Q: What surface does the nanobody cover on this target, a copper-binding protein from Burkholderiales?

Target sequence: MTNGVVQAVDASEGVVTLKHGEIVNMQMPAMTMPFSVADKKALGAVKTGDNVRFRVEMVKNPPTVTRIEPAR

Starting nanobody: QVQLQESGGGLVQPGGSLRLSCAASGLTESILAIGWFRQAPGKEREFVAMIYWYFDYTDYADSVKGRFTISRDNGKNTVYLQMDSLKPEDTAVYYCAAVDTTSPRIRRPSSMKSWGQGTQVTVSS

A model of the two together, with the target as the first chain:
């Protein structure tokens, strides 16, 4: 799981923009980028400014958030 | 604004190879990925390949997987498409395109913020 801060949520499109630390399993540096979310119902529990824990997996491109939850 | 210029198109026989180049200028820190689309006569632009700018991840259309290889040269802000085992159905205008961090949808033409002018690839005996 990686820590990040929610920058934007588009629940209808199932997209979350995260400012995050390094994602080691993807060799992705710390950055801010948009992610598709596998279960967009999970976006109902988060909002802009939230600290979150999340997991990114390779689900047939592009990299996809498969788990996201509030942290703290 | 990102500006993109393609080169390397041409006429080649079936089974042949070509390497396309896309020179990018005006890159901003908000760039997400740069890659290639193509448009055959009478058809819509279709996704070919995309490479993320800041991490080592690539995506390919099924029709080109195993035959085409996308790469980049970070020192030159250039993206390449190596096209091997070319077939007549690969004949198209190839467009370089860029998507920024406003969309995760790197396969959609409507998500692209910039397009090159296109370079013709013709595969014919």
């Amino acid at each position: 799981m990686t820590n990040g801060v929610v920058q934007a949520v588009d629940a209808s499109e199932g997209v979350v923009t995260l400012k995050h630390g390094e994602i080691v399993n993807m060799q992705m540096p710390a950055m801010t980028m948009p992610f598709s979310v596998a279960d967009k119902k999970a976006l109902g529990a988060v909002k802009t400014g939230d600290n979150v824990r999340f997991r990114v997996e390779m689900v047939k491109n592009p990299p996809t958030v498969t788990r996201i939850e509030p942290a703290r | 604004q990102v500006q993109l210029q393609e080169s390397g198109g041409g006429l080649v026989q079936p089974g042949g190879s070509l390497r396309l180049s896309c020179a990018a200028s005006g890159l901003t820190e908000s760039i997400l990925a740069i890659g290639w689309f193509r448009q055959a006569p009478g058809k819509e632009r279709e996704f070919v390949a995309m490479i993320y700018w800041y991490f080592d991840y690539t995506d390919y259309a099924d029709s080109v997987k195993g035959r085409f290889t996308i790469s980049r040269d970070n020192g030159k802000n250039t993206v390449y498409l190596q096209m091997d085992s070319l077939k007549p159905e690969d004949t198209a205008v190839y467009y370089c395109a860029a998507v920024d961090t406003t969309s995760p949808r790197i396969r959609r033409p409507s998500s692209m913020k910039s397009w090159g002018q296109g370079t013709q690839v013709t595969v014919s005996s």

A: It covers a patch of strands and loops rich in methionine and proline, including target M28, M33, P34 and P63, along with polar E13 and N61. Numbering runs sequentially along each chain, with no antibody scheme. All structures and effects on binding here are computed, not measured.

Q: Each trial swaps nanobody residues in the incumbent, the best design so far. The first changes CDR2: Y to D at position 54, F to I at 55 and Y to I at 57. Y54 touches target M31, F55 target M28, M33 and P63, and Y57 target M58, N61 and P63. Would this variant be predicted to bind less well?

A: Yes, far less well, with no reliable placement on the target. Stripping these rings and putting a charge beside methionine probably spoils a greasy contact surface.

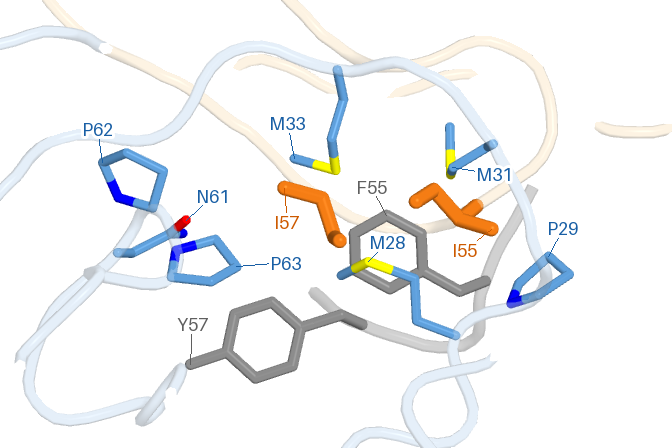
F to I at 55 and Y to I at 57 near target M28, M33 and P63, with old side chains gray, new ones orange and target residues blue. Each close-up shows one of several predicted models, with close polar atoms joined by dashes; the text goes by what most predictions agree on, which may be fewer bonds.

Q: Next come F to W at position 55, on that same methionine patch, and I to L at 106, a CDR3 residue with no steady contact. Is stronger binding predicted?

A: No, it weakens, and the pose is uncertain. Both swaps keep their hydrophobic character, so the cause is unclear.

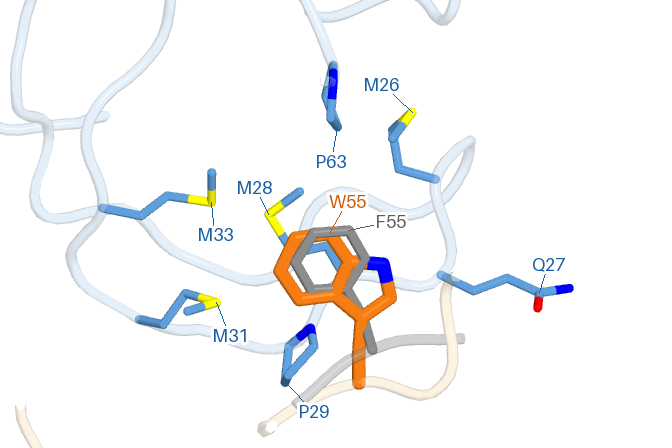
F to W at 55 near target M26, M28 and P63.

Q: Take L to R at position 32 in CDR1, Y to Q at 57 and D to N at 59. L32 rests on target M33, while Y57 and D59 hydrogen-bond to target N61. How does predicted affinity change?

A: It probably drops sharply, and no clear pose emerges. Arginine is a poor partner for methionine, and the grip on target N61 may suffer too.

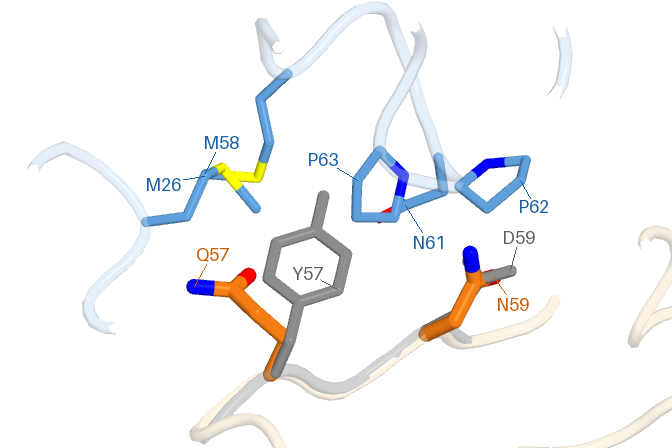
Y to Q at 57 and D to N at 59, overlaid on the incumbent's pose near target M58 and N61.

Q: Now S to D at position 30, V to I at 99 and S to R at 103. Only S103 reaches the target, grazing its P34. Would predicted binding be worse?

A: Yes, and the docking is doubtful. The new charges may be unwelcome, but such sparse contacts explain little.

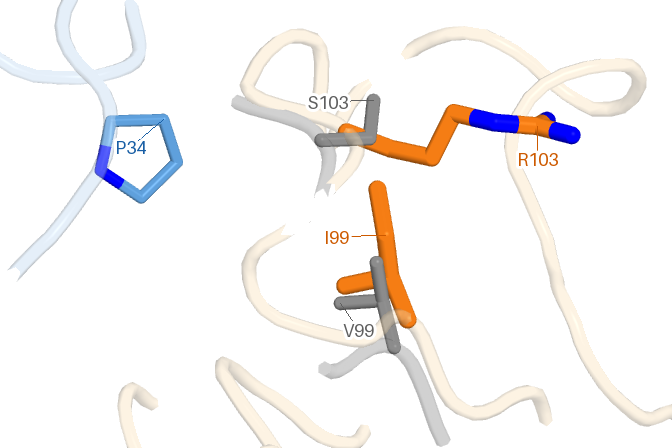
S to R at 103 and V to I at 99, with target P34.

Q: Consider F to I at position 55, T to I at 101 and P to Y at 104. F55 lies on the methionines; in CDR3, T101 touches target P34, and P104 target V15, P34 and F35. Does modelled binding strengthen?

A: No, it weakens, without a dependable pose. Isoleucine may cover the methionines less fully than a ring, though the CDR3 swaps could also contribute.

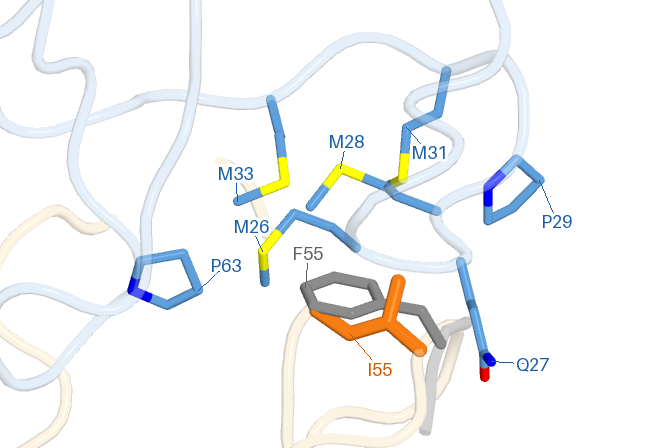
F to I at 55 near target M28, M33 and P63.

Q: What about F to W at position 55 with P to F at 104, replacing the contacts around target M28 and V15? What happens to predicted affinity?

A: It probably falls. Larger rings are plausible on both hydrophobic spots, but this variant finds no convincing pose to show what goes amiss.

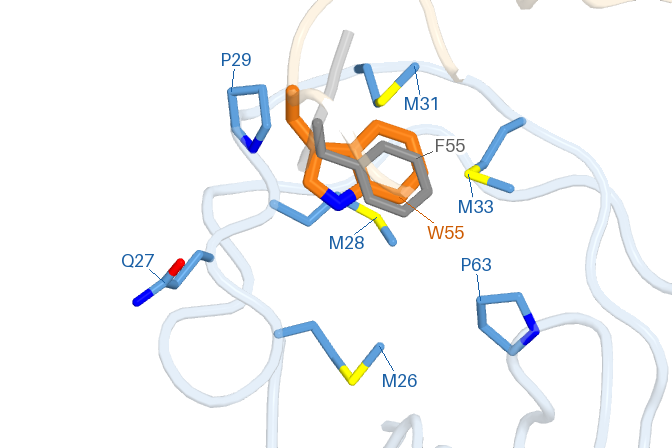
F to W at 55 beside target M28, P29 and M33.

Q: Try T to P at position 101 and P to Y at 104, where both old residues touch target P34. Would this be expected to bind less well?

A: Yes, and its placement is unresolved. Proline restricts the backbone, so relocating it might reshape CDR3.

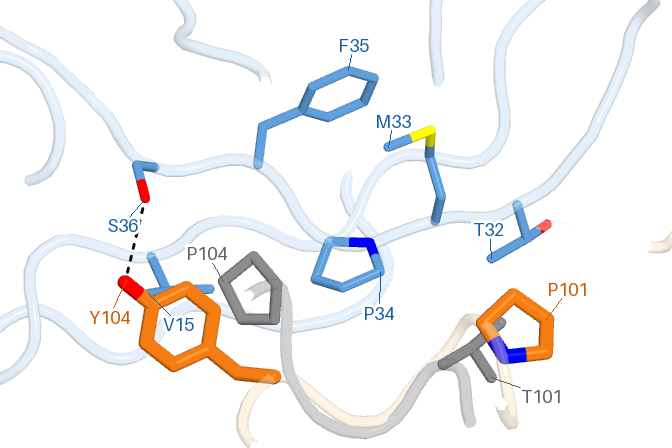
P to Y at 104 and T to P at 101 near target V15, P34 and F35.

Q: Next are L to F at position 32, F to A at 55 and Y to E at 57. L32 and F55 share target M33, and Y57 lies along target M58 and N61. Is binding predicted to tighten?

A: No, it weakens, with no trustworthy pose. Alanine and glutamate probably cannot replace the broad packing of the CDR2 rings.

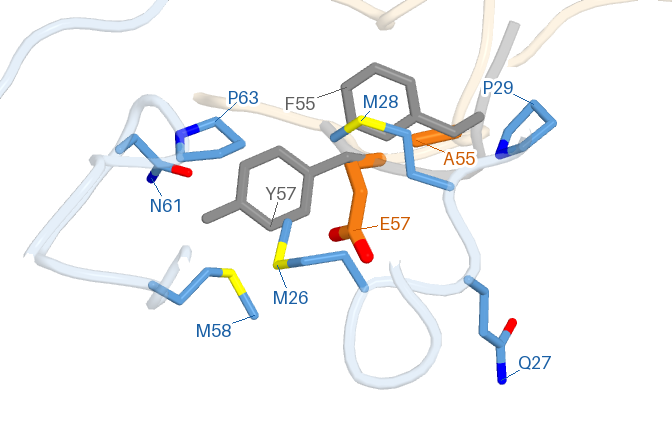
F to A at 55 and Y to E at 57, overlaid on the incumbent's pose near target M28, M58 and P63.

Q: How do F to I at position 55, on the methionines, and T to V at 101, on target P34, change computed affinity?

A: They probably lower it greatly, leaving the pose unclear. Valine keeps threonine's shape but lacks its hydroxyl; that loss or the missing ring could be responsible.

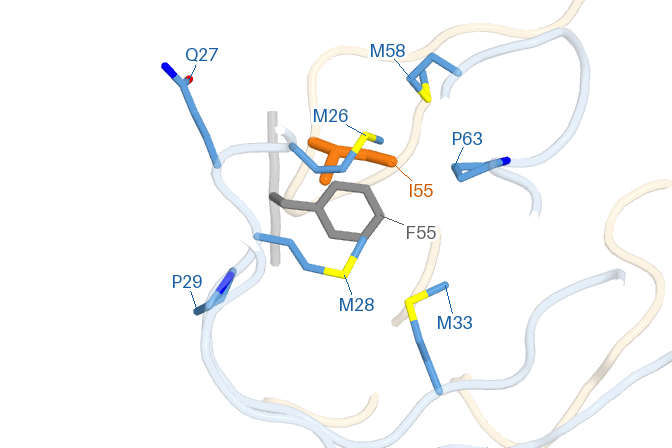
F to I at 55 near target M28, M58 and P63.

Q: Take Y to R at position 52, Y to N at 57 and D to S at 59. Both tyrosines touch target P63, and Y57 and D59 bond to target N61. Would predicted binding suffer?

A: Yes, badly, and the nanobody has no settled position. The replacements can hydrogen-bond, but likely lack the flat faces that suit proline.

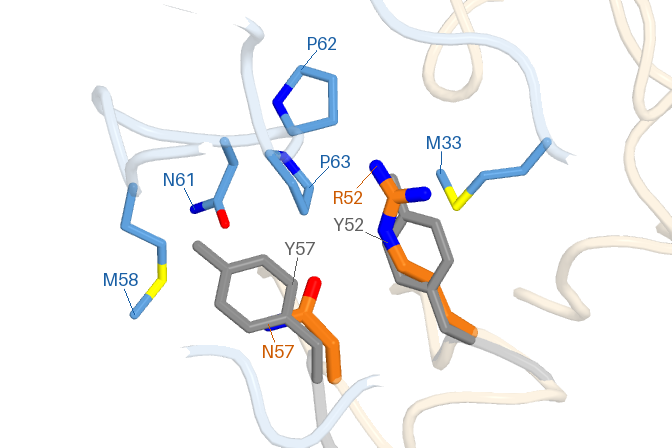
Y to N at 57 and Y to R at 52, overlaid on the incumbent's pose near target N61 and P63.

Q: Now Y to H at position 57, against target M58, N61 and P63, and S to D at 103, at the edge of target P34. Is stronger binding expected?

A: No, much weaker, with an uncertain pose. Histidine may be too small and polar here, or aspartate may sit badly beside proline.

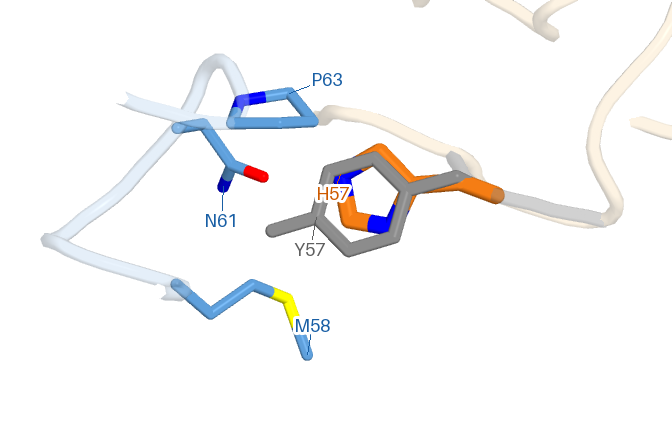
Y to H at 57, overlaid on the incumbent's pose near target M58, N61 and P63.

Q: Consider F to W at position 55, P to F at 104 and M to Y at 112. F55 and P104 occupy the spots around target M28 and V15; M112, in CDR3, has no steady contact. How does predicted affinity respond?

A: It probably rises greatly, and this becomes the incumbent. W55 packs against target M26, M28, P29, M58 and P63, and hydrogen-bonds to the backbone of target M26 and Q27. Tryptophan offers both a broad face and a ring NH, which phenylalanine lacks. F104 covers target V15 and P34.

Nearby, L32 gains target P34, and Y52 trades target P63 for M33 and a hydrogen bond to N61. Y54 loses target M31, and Y57 loses target P63.

The same swaps at 55 and 104 lose on their own, so Y112 makes the difference in this combination. It has no steady target contact either; it may support CDR3's shape, but the contacts don't show how.

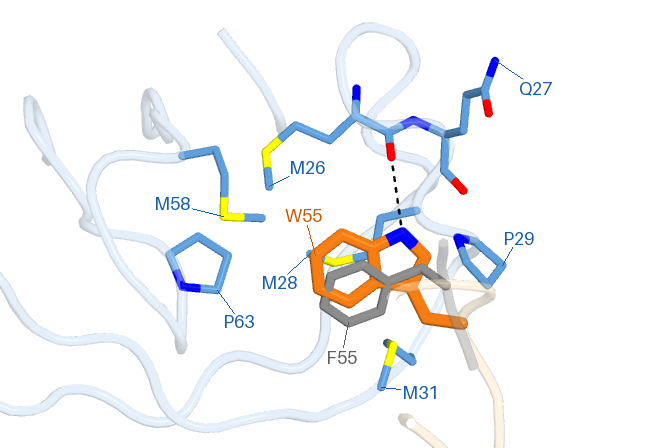
F to W at 55 among target M26, Q27, M28, P29, M58 and P63.

Q: On that incumbent, try V to I at position 99 and I to L at 106. V99 makes no steady contact, and I106 now touches target P62. Would predicted binding be weaker?

A: No, it would be better, and both swaps carry forward. L106 keeps target P62, I99 stays off the interface, and Y54 regains target M31. Subtle repacking of CDR3 may help. Each swap also appears in an earlier losing variant, so context seems to matter.

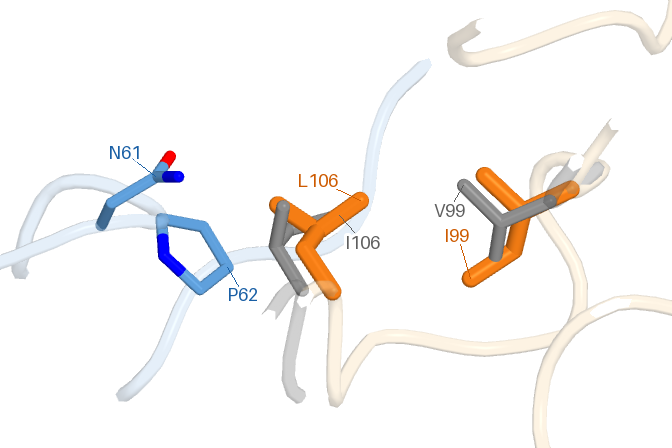
I to L at 106 and V to I at 99, with target N61 and P62.

Q: Next come Y to V at position 54, S to G at 103 and K to S at 113. Y54 touches target M31, S103 grazes target P34, and K113 has no steady partner. Does computed binding improve?

A: No, it roughly matches the incumbent, which stays. V54 meets target P29 instead, G103 still grazes target P34, and S113 remains uninvolved. F104 adds target F35, and L106 target N61. These positions seem to tolerate smaller residues, at least together.

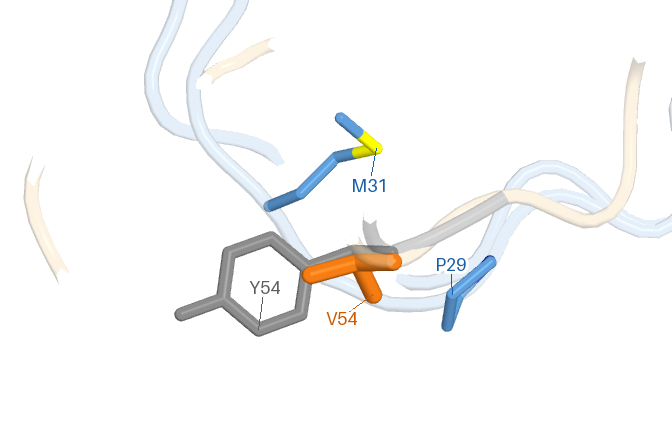
Y to V at 54 near target P29 and M31.

Q: Take W to Y at position 55 and R to K at 105. W55 packs around target M28 and bonds to target M26's backbone; R105 forms a salt bridge with target E13. What is the predicted effect on affinity?

A: Probably a steep fall, with no reliable pose. Both swaps keep their chemical class, so exact size and hydrogen-bond geometry may matter at one site or both.

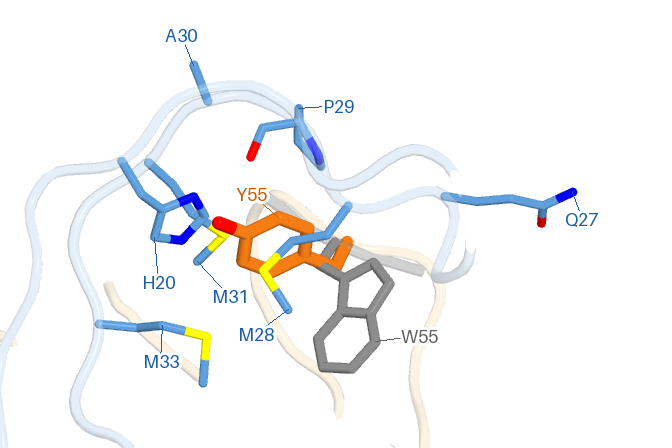
W to Y at 55, overlaid on the incumbent's pose near target M28, P29 and M31.

Q: Now M to Q at position 50, D to N at 59 and R to E at 105. M50 brushes target N61, D59 bonds to it, and R105 pairs with target E13. Would this be predicted to bind less well?

A: Yes, far less well, and its placement is doubtful. Glutamate would be expected to repel target E13, though the other swaps may share the blame.

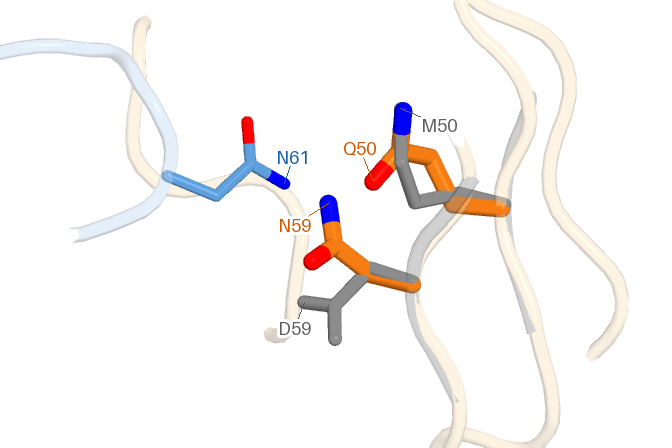
D to N at 59 and M to Q at 50, overlaid on the incumbent's pose near target N61.

Q: Consider L to M at position 32, D to N at 59 and S to G at 103. L32 rests on target M33 and P34, D59 holds target N61, and S103 skims target P34. Is tighter binding predicted?

A: No, it weakens greatly, and no firm pose appears. Glycine at 103 is tolerated in another variant, so suspicion falls on the floppier methionine or the lost charge at 59.

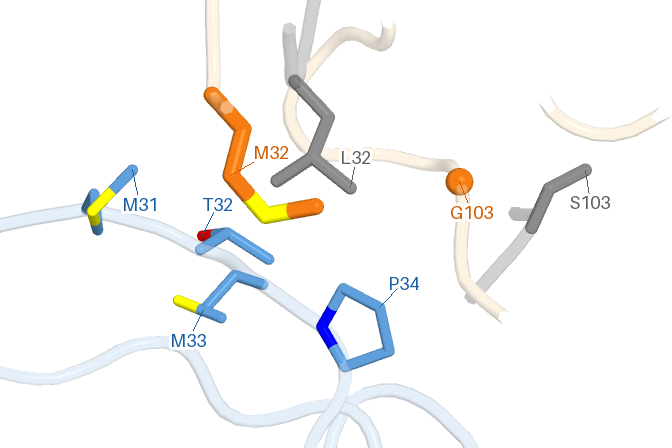
L to M at 32 and S to G at 103 near target M33 and P34.

Q: How do D to L at position 59, T to V at 101 and S to W at 103 change predicted affinity? D59 bonds to target N61, T101 now touches target T32, and S103 grazes target P34.

A: They probably lower it sharply, with the docking unresolved. Leucine's side chain cannot make that hydrogen bond, and tryptophan may crowd the edge.

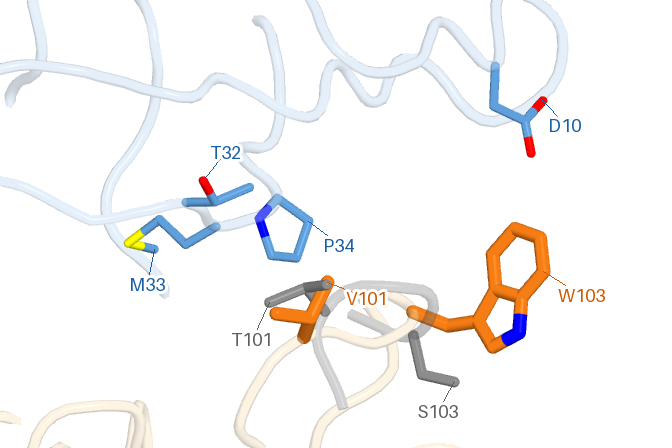
T to V at 101 and S to W at 103 near target T32, M33 and P34.

Q: Which design comes out best overall?

A: The one carrying W55, I99, F104, L106 and Y112. It is predicted to bind far better than the start, with a moderately confident interface.

Its sequence: QVQLQESGGGLVQPGGSLRLSCAASGLTESILAIGWFRQAPGKEREFVAMIYWYWDYTDYADSVKGRFTISRDNGKNTVYLQMDSLKPEDTAVYYCAAIDTTSFRLRRPSSYKSWGQGTQVTVSS

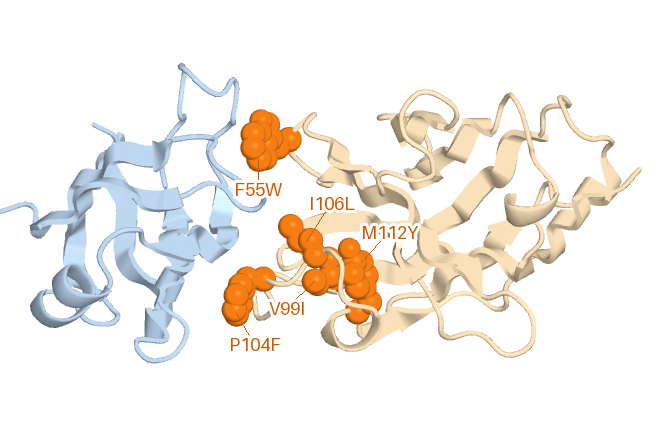
The final complex, with the target pale blue, the nanobody pale orange and side chains that differ from the start as orange spheres.

Q: What does this target want from a binder?

A: The predictions favor broad hydrophobic packing bordered by specific polar contacts. Nanobody W55 spans the methionine-rich loops and bonds to target M26's backbone. Y52 and Y57 pack around target N61, which hydrogen-bonds to Y52 and D59. L32 covers target M33 and P34, F104 target V15 and P34, and L106 target P62, while T101 meets target T32 and R105 pairs with target E13. The gain with W55 and F104 appears only with Y112, away from the interface.

Nanobody positions 54, 103 and 113 look more forgiving. The predictions disfavor smaller residues at 55, replacing Y57, removing the charge at 59, altering R105, and bulk or charge at 103. Those swaps all come in groups, so each warning is an inference.